Interviewer: The target is a DUF7674 domain-containing protein from Gammaproteobacteria: MEFLGYGAQDFMYTEKMETFSQFTTNAIKRFDERTVKAHFEYMSNKLKQASKVEAEYIDVYYVESLMWDIKDKKAKQWGWSLLPNNLRALYREMWGDSDF

The starting antibody Fv is: VH: EVKLHQSGAELVNPGASVKISCKAPGYNVRLGLVEWVKQRPGHGLEWIGEIFTKSGVTNYNEKFKDKATFTADTSSNTAYMQLSSLTSDDSAVYYCAKLHFGYWGQGTTVTVSS VL: DIELTQSPSSMYASLGERVTITCKASQDVSGFFNWFQQKPGKSPKTLIYHASKLEDGVPSRFSGSGSGQDYSLIISSLEFEDMGIYYCLQRYGLPKTFGGGTKLELK

Predicted complex (target, then binder):
Amino acid sequence: MEFLGYGAQDFMYTEKMETFSQFTTNAIKRFDERTVKAHFEYMSNKLKQASKVEAEYIDVYYVESLMWDIKDKKAKQWGWSLLPNNLRALYREMWGDSDF
Amino acid sequence: EVKLHQSGAELVNPGASVKISCKAPGYNVRLGLVEWVKQRPGHGLEWIGEIFTKSGVTNYNEKFKDKATFTADTSSNTAYMQLSSLTSDDSAVYYCAKLHFGYWGQGTTVTVSS
Amino acid sequence: DIELTQSPSSMYASLGERVTITCKASQDVSGFFNWFQQKPGKSPKTLIYHASKLEDGVPSRFSGSGSGQDYSLIISSLEFEDMGIYYCLQRYGLPKTFGGGTKLELK
């Protein structure tokens, strides 16, 4: 999967990031540790190599919607515990960490 | 709770410019991607464009690319839309939105006098 | 541009009636589709995002369905407070586009 650059093609790949975030969130809801760790490692590595623009796309399309519809505090805390540090920092900046 | 606060109503002359602000108050919430929308009576909703507030990347609806200019100030957590060369067709309510249209500002009425 | 054809443009319905509003996109938008309610003098209020996900605080009588090009908003039993204008939005393609709206009035 290539990161989206600047321009018209960006919206197509960014929507795939949002869909991927939904898949990760669903894996968190079912406590699927292997899948969650694989998704987080993949996105964390992408963020480490991202340009400023690409990092913002990861932030607004992957991180922003991650776990947003999880109402079960146990599941959300468990998902938080698996977040790599760089993704966790983005999540905290958007949503805070008062529940963790 | 996420809330967006927009600047107040504007009454302006034809040919002038106006700058509308959109602020996400609160110490734990950033703007992120901000969407701008126009609503004229009887014309429904039109997407003007968007700004990625950290990078400054913009996407404009082609209809508005010569009308609207987006900026953002991350230190004040505020996005701006400037409308230039105003005509009566620009009289409308303008909204900002975020979280992929999950949250909307209260709207800013712009009235261009004849 | 992806055009959204929203139907009907206006309608009258009775309290307790099931109401269905449809929106057809000119191309596949893969569920990147939102529904809004707007009451006079107010900003739009999101009801449904991602085609079928109900926003917090929205009554359970509202539901969304659809995929590909065809999307629906359903009110299972109309209440007085549901009067207003309803809009659909696709956010898959640029420019992002809205449907023309459906004015829902009580009989």

All structures here are predicted, and the binding outcomes are computed from their interfaces rather than measured.

With each chain numbered sequentially, the first candidate changes heavy-chain Ser55 to Thr. What happens?

Designer: The serine rests against target Val53 and hydrogen-bonds to target Glu56. With threonine, predicted binding is far weaker, so the starting design stays. No reliable pose emerges, which leaves the cost of this small change unexplained.

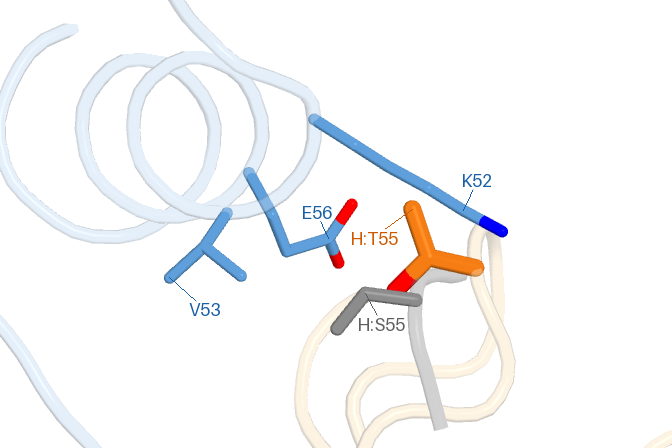
Heavy-chain Ser55 to Thr, with the old side chain gray, the new one orange, and target Lys52, Val53 and Glu56 blue. Each close-up shows one of several predicted models, with close polar atoms joined by dashes; the discussion ignores those that don't recur across predictions.

Interviewer: What about heavy-chain Phe52 to Leu with Leu99 to Phe?

Designer: Phe52 covers target Glu56, Tyr57, Val60 and Tyr61, while Leu99 touches target Glu64 and Trp95. Computed binding goes up, and both substitutions carry forward. Leu52 keeps only Glu56 and Tyr57, but Phe99 adds target Ser65 and Trp68. A ring plausibly suits this tryptophan-lined patch, though neither substitution is isolated.

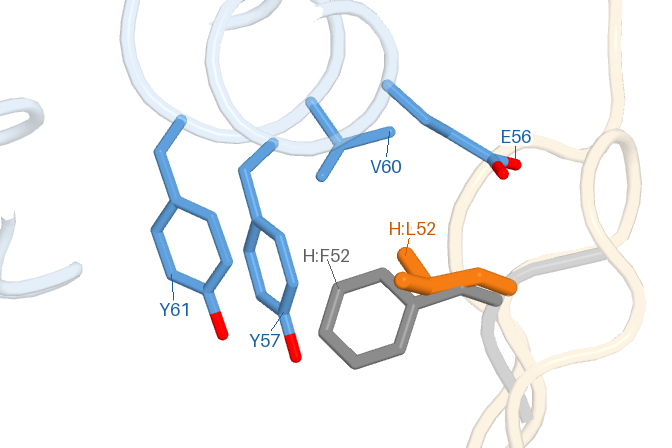
Heavy-chain Phe52 to Leu beside target Glu56, Tyr57, Val60 and Tyr61.

Interviewer: And heavy-chain Leu33 to Tyr?

Designer: Leu33 lies against target Val60 and Tyr61. This candidate is far inferior by the score and is dropped. The complex cannot be modelled confidently; tyrosine may be too bulky for that hydrophobic spot.

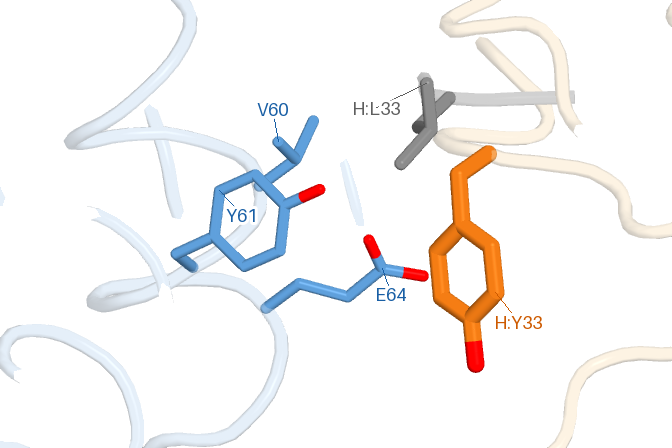
Heavy-chain Leu33 to Tyr near target Val60, Tyr61 and Glu64.

Interviewer: How do heavy-chain Asn28 to Phe, Lys54 to Asp and His100 to Phe fare?

Designer: Asn28 grazes the target around Glu93. Lys54 contacts target Glu56 and forms salt bridges with Asp59 and Glu93. His100 hydrogen-bonds to the target's Val60 backbone and touches its Tyr61. Computed binding drops sharply, and none is kept. There is no trustworthy pose, but aspartate among those acids is a reasonable suspect.

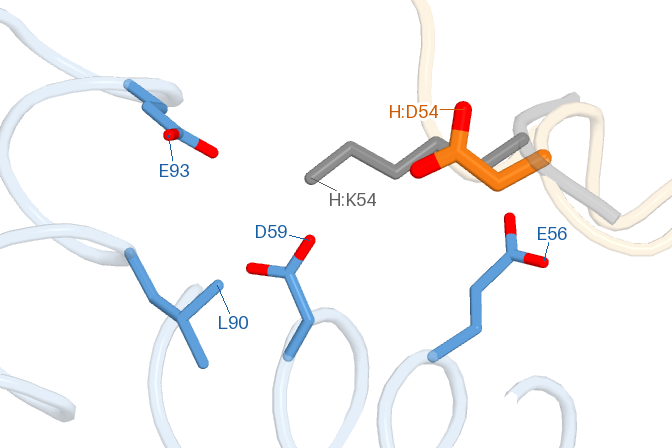
Heavy-chain Lys54 to Asp with target Glu56, Asp59 and Glu93.

Interviewer: Suppose we change heavy-chain Phe99 to Glu and light-chain Phe32 to Tyr?

Designer: Phe99 contacts target Glu64, Ser65, Trp68 and Trp95; Phe32 lies on target Glu15 and Glu18. Predicted binding is weaker, so both phenylalanines stay. Tyr32 adds hydrogen bonds to the target's Thr19 and Glu15 backbone. However, Glu99 sits near target Glu64, which loses its salt bridge to heavy-chain Lys98. Charge repulsion may outweigh the new bonds.

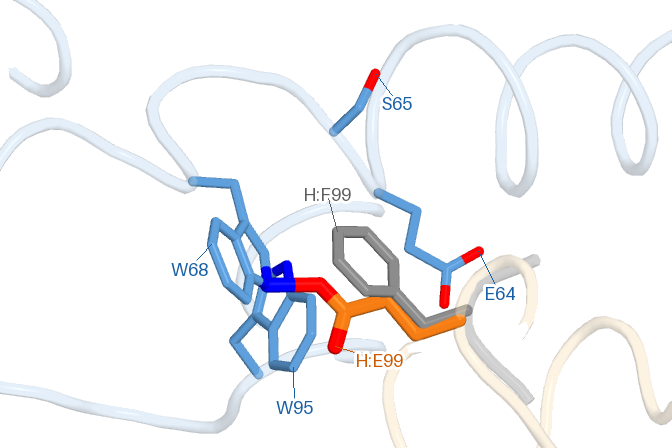
Heavy-chain Phe99 to Glu among target Glu64, Ser65, Trp68 and Trp95.

Interviewer: What comes of heavy-chain Ser55 to Thr, His100 to Lys and Gly102 to Ala?

Designer: Ser55 bonds to target Glu56, His100 meets target Val60 and Tyr61, and Gly102 has no stable partner. The candidate is superior by the score and becomes the best design so far. Lys100 keeps histidine's contacts and takes over from heavy-chain Lys98 in pairing with target Glu64. Ala102 reaches target Trp68, and Thr55 fits against target Lys52, Val53 and Glu56. Since threonine alone fares poorly in the starting design, the other substitutions probably supply the gain.

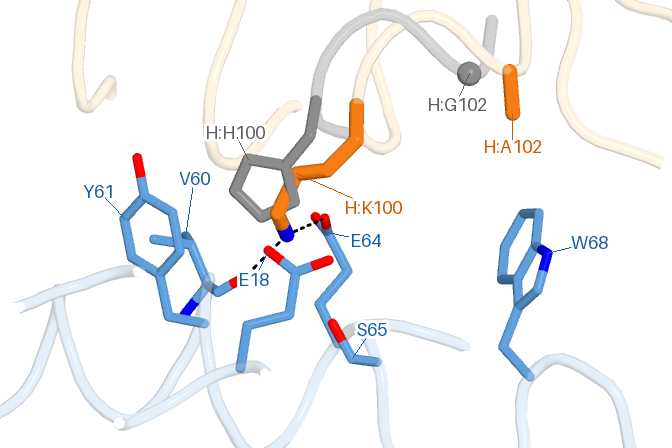
Heavy-chain His100 to Lys and Gly102 to Ala with target Val60, Tyr61, Glu64 and Trp68.

Interviewer: And heavy-chain Phe99 to Leu, Lys100 to Arg and Ala102 to Gly?

Designer: Phe99 now touches target Glu64, Trp68, Met94 and Trp95, while Lys100 and Ala102 hold the contacts just described. Computed binding goes down, so the set is discarded. Leu99 and Gly102 leave the tryptophans, and Arg100 turns from target Glu64 to Glu18. Both reduced packing and the redirected charge could contribute.

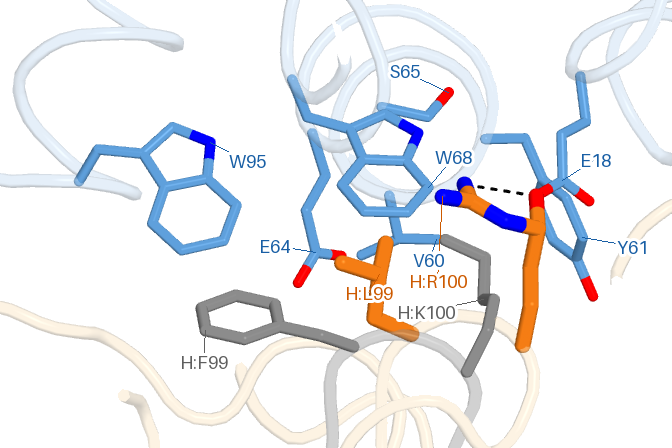
Heavy-chain Lys100 to Arg and Phe99 to Leu with target Glu18, Glu64, Trp68 and Trp95.

Interviewer: What does heavy-chain Ala102 to Glu do alone?

Designer: Alanine's methyl group sits on target Trp68. Predicted binding weakens, and alanine stays. Glutamate only brushes the ring, suggesting that a small nonpolar group suits it better than a long charged one.

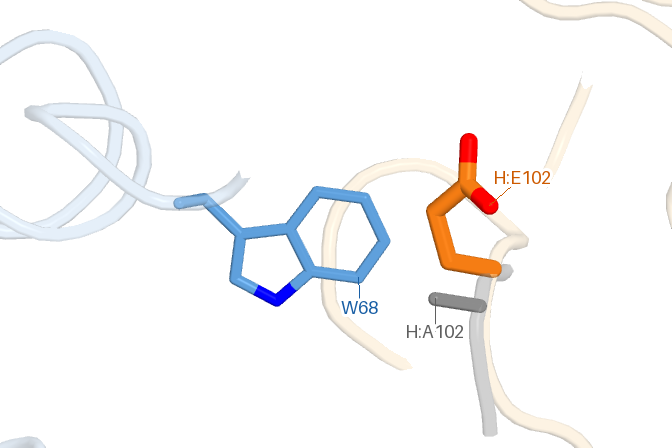
Heavy-chain Ala102 to Glu beside target Trp68.

Interviewer: How about heavy-chain Asn28 to Ser and Lys100 to Val, with light-chain Phe32 to Gln?

Designer: Asn28 is peripheral, Lys100 engages target Val60, Tyr61 and Glu64, and Phe32 covers target Glu15 and Glu18. The result is inferior by the score and is set aside. Ser28 remains marginal, Val100 touches only target Glu18, and Gln32 bonds to target Thr19. Losing lysine's salt bridge and backbone hydrogen bond is one likely cost.

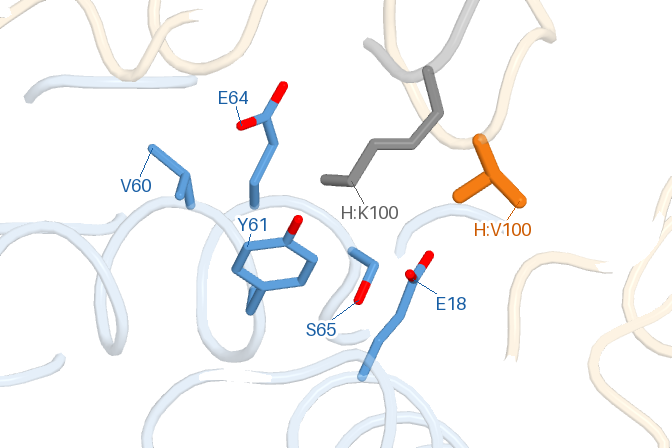
Heavy-chain Lys100 to Val with target Glu18, Val60, Tyr61 and Glu64.

Interviewer: What follows from heavy-chain Leu33 to Ile and Leu52 to Glu, plus light-chain Arg91 to Ile?

Designer: Both leucines touch target Val60, Leu52 also meets target Glu56 and Tyr57, and Arg91 pairs with target Glu18. Predicted binding is much weaker, and nothing carries forward. Without a dependable pose, I can only suspect the acid placed near Glu56 and the removal of arginine's charge.

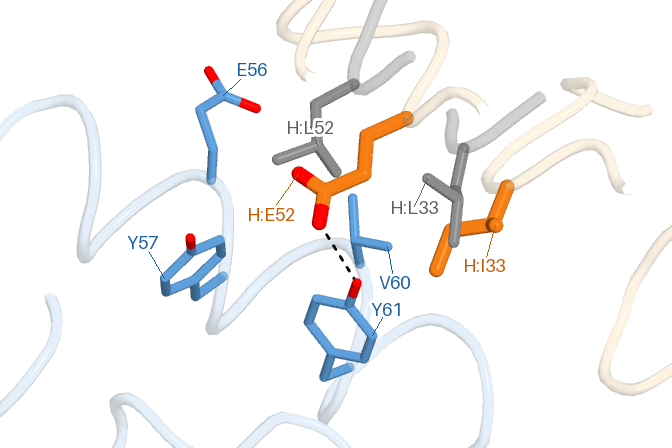
Heavy-chain Leu52 to Glu and Leu33 to Ile near target Glu56, Tyr57, Val60 and Tyr61.

Interviewer: And heavy-chain Arg30 to Gln and Val57 to Pro, with light-chain Tyr49 to Arg?

Designer: Arg30 forms a salt bridge with target Glu93, Val57 touches target Val53, and Tyr49 hydrogen-bonds to target Trp68. Computed binding is essentially unchanged, so the best design so far stands. Each replacement still leans on the same partner, without the salt bridge or hydrogen bond. These positions seem tolerant, although opposing effects could cancel.

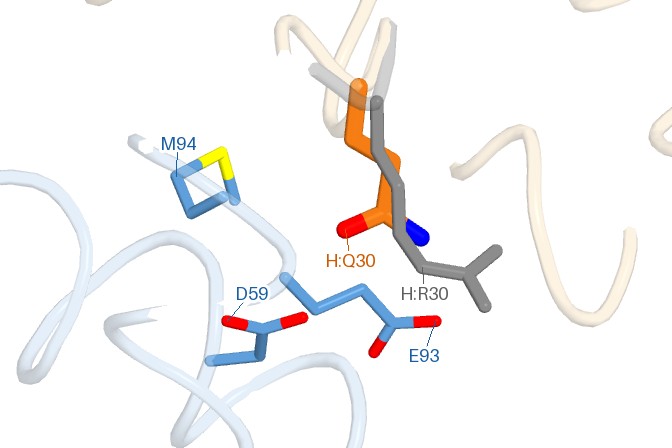
Heavy-chain Arg30 to Gln with target Asp59, Glu93 and Met94.

Interviewer: What about heavy-chain Tyr103 to Arg?

Designer: Tyr103 only skims target Trp68. Predicted binding is stronger, and arginine is kept. It hardly touches Trp68 either, so the contacts don't explain the gain. Longer-range attraction to this acidic surface is one possibility.

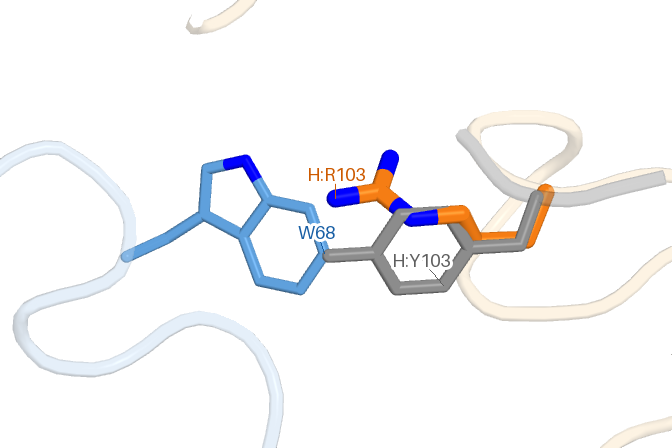
Heavy-chain Tyr103 to Arg near target Trp68.

Interviewer: Take heavy-chain Leu52 to Phe, with light-chain Tyr49 to Phe and Glu55 to Met. What happens?

Designer: Leu52 contacts target Glu56 and Tyr57; Tyr49 rests on target Trp68, which Glu55 grazes. Computed binding rises, and all three are adopted. The restored Phe52 extends over target Val60 and Tyr61, while Phe49 and Met55 make only glancing contact. Broader packing may help, as may removing an acid, but their shares cannot be separated.

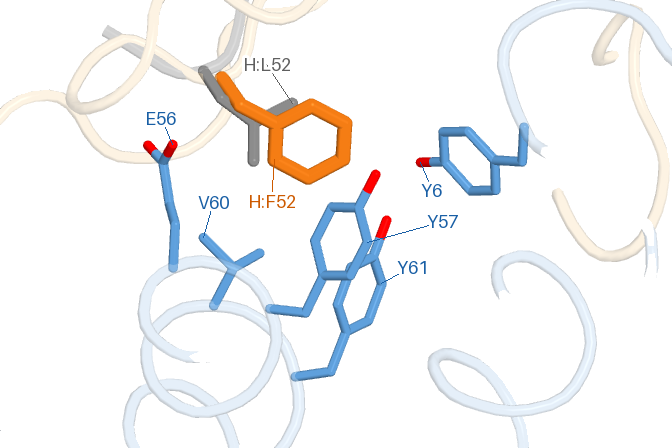
Heavy-chain Leu52 to Phe beside target Glu56, Tyr57, Val60 and Tyr61.

Interviewer: And heavy-chain Gly32 to Tyr with light-chain Tyr92 to Trp?

Designer: Gly32 scarcely reaches target Glu56, and Tyr92 lies on target Glu15. The candidate is about level by the score and is not kept. Tyr32 gains target Asp59 and Met94, and Trp92 holds Glu15, but heavy-chain Arg30 loses its salt bridge to Asp59. The new contacts may simply replace old ones.

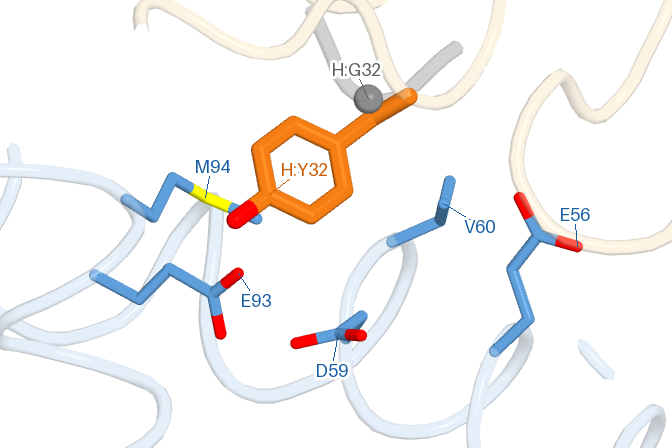
Heavy-chain Gly32 to Tyr with target Glu56, Asp59 and Met94.

Interviewer: How do heavy-chain Asn28 to Lys, Lys54 to Arg and Thr55 to Tyr compare?

Designer: Asn28 sits at the fringe, Lys54 and Thr55 hydrogen-bond to target Glu56, and Thr55 also touches target Lys52 and Val53. Computed binding falls, so these are left behind. Lys28 finds no lasting partner, and Arg54 pairs with target Asp59 and Glu93. Glu56 loses its bonds to heavy-chain positions 53 and 54 and to threonine's hydroxyl, while gaining one to heavy-chain Gly56. Disturbing that network probably costs more than the salt bridges return.

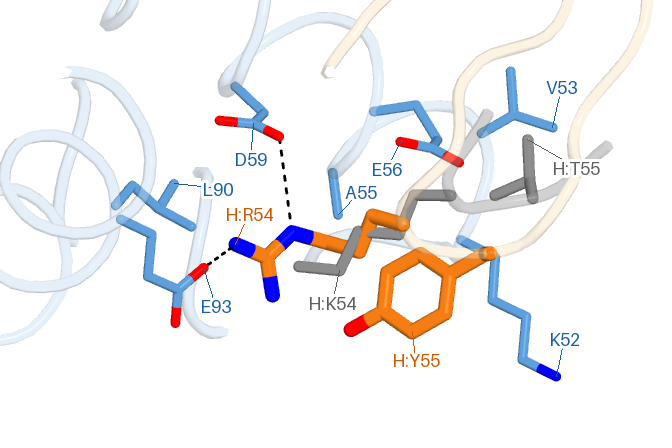
Heavy-chain Thr55 to Tyr and Lys54 to Arg with target Lys52, Glu56, Asp59 and Glu93.

Interviewer: What about light-chain Arg91 to Gly and Tyr92 to Phe?

Designer: Arg91 makes a salt bridge with target Glu18, and Tyr92 contacts target Glu15. Predicted binding is far weaker, and both originals stay. Phe92 preserves the Glu15 contact, so losing arginine is the likelier cause, even though heavy-chain Lys100 now pairs with Glu18.

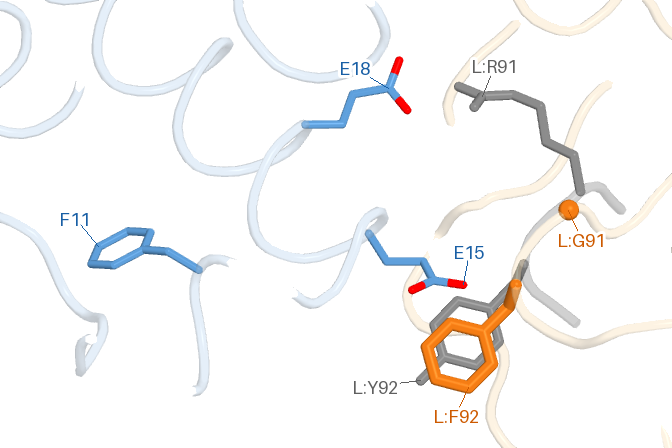
Light-chain Tyr92 to Phe and Arg91 to Gly near target Phe11, Glu15 and Glu18.

Interviewer: And heavy-chain Lys100 to His with light-chain Met55 to Ile?

Designer: Lys100 touches target Glu18 and Tyr61, hydrogen-bonds to the target's Ser65 and Val60 backbone, and pairs with its Glu64. Met55 brushes target Trp68. Computed binding goes down steeply, and neither is retained. Ile55 settles against Trp68, while His100 loses Glu18 and Ser65 and offers Glu64 only a hydrogen bond. A shorter, mostly neutral histidine probably cannot replace lysine's charge and reach.

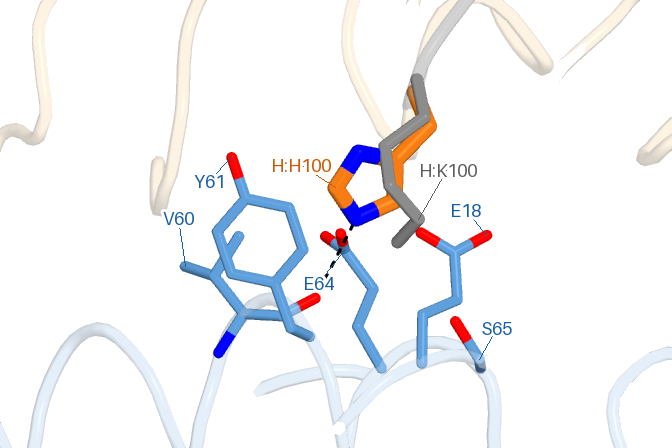
Heavy-chain Lys100 to His with target Glu18, Val60, Tyr61, Glu64 and Ser65.

Interviewer: Which design is best overall?

Designer: The one carrying heavy-chain Ser55 to Thr, Leu99 to Phe, His100 to Lys, Gly102 to Ala and Tyr103 to Arg, plus light-chain Tyr49 to Phe and Glu55 to Met. Its interface is confidently modelled, and predicted binding is far stronger than at the start.

Its sequence is: VH: EVKLHQSGAELVNPGASVKISCKAPGYNVRLGLVEWVKQRPGHGLEWIGEIFTKTGVTNYNEKFKDKATFTADTSSNTAYMQLSSLTSDDSAVYYCAKFKFARWGQGTTVTVSS VL: DIELTQSPSSMYASLGERVTITCKASQDVSGFFNWFQQKPGKSPKTLIFHASKLMDGVPSRFSGSGSGQDYSLIISSLEFEDMGIYYCLQRYGLPKTFGGGTKLELK

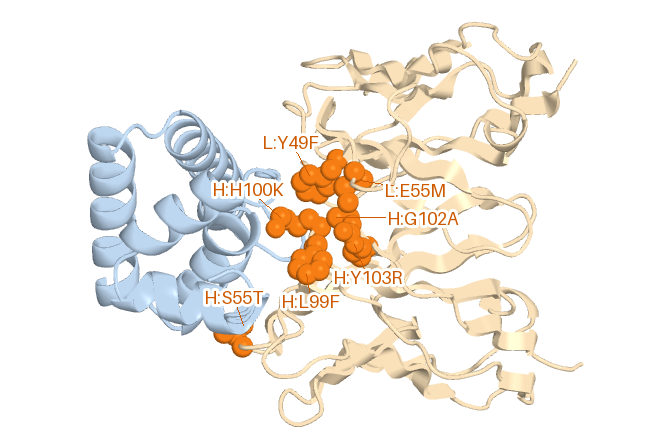
The whole final complex, with the target pale blue, the binder pale orange and side chains that differ from the start as orange spheres.

Interviewer: So what does this target want from a binder?

Designer: The predictions favor well-placed positive charges: heavy-chain Lys100 at target Glu64, and light-chain Arg91 at target Glu18. They favor aromatic packing from heavy-chain Phe52 over target Tyr57, Val60 and Tyr61, and from heavy-chain Phe99 against target Trp68 and Trp95. Heavy-chain Leu33 and Ala102 supply compact nonpolar contacts, while heavy-chain residues 53 to 55 hold target Glu56 through hydrogen bonds.

Much of this is inferred from grouped substitutions, but the predictions argue against acids at heavy-chain positions 52, 54, 99 and 102, against tyrosine's bulk at heavy-chain positions 33 and 55, and against giving up the charges that face target Glu18 and Glu64.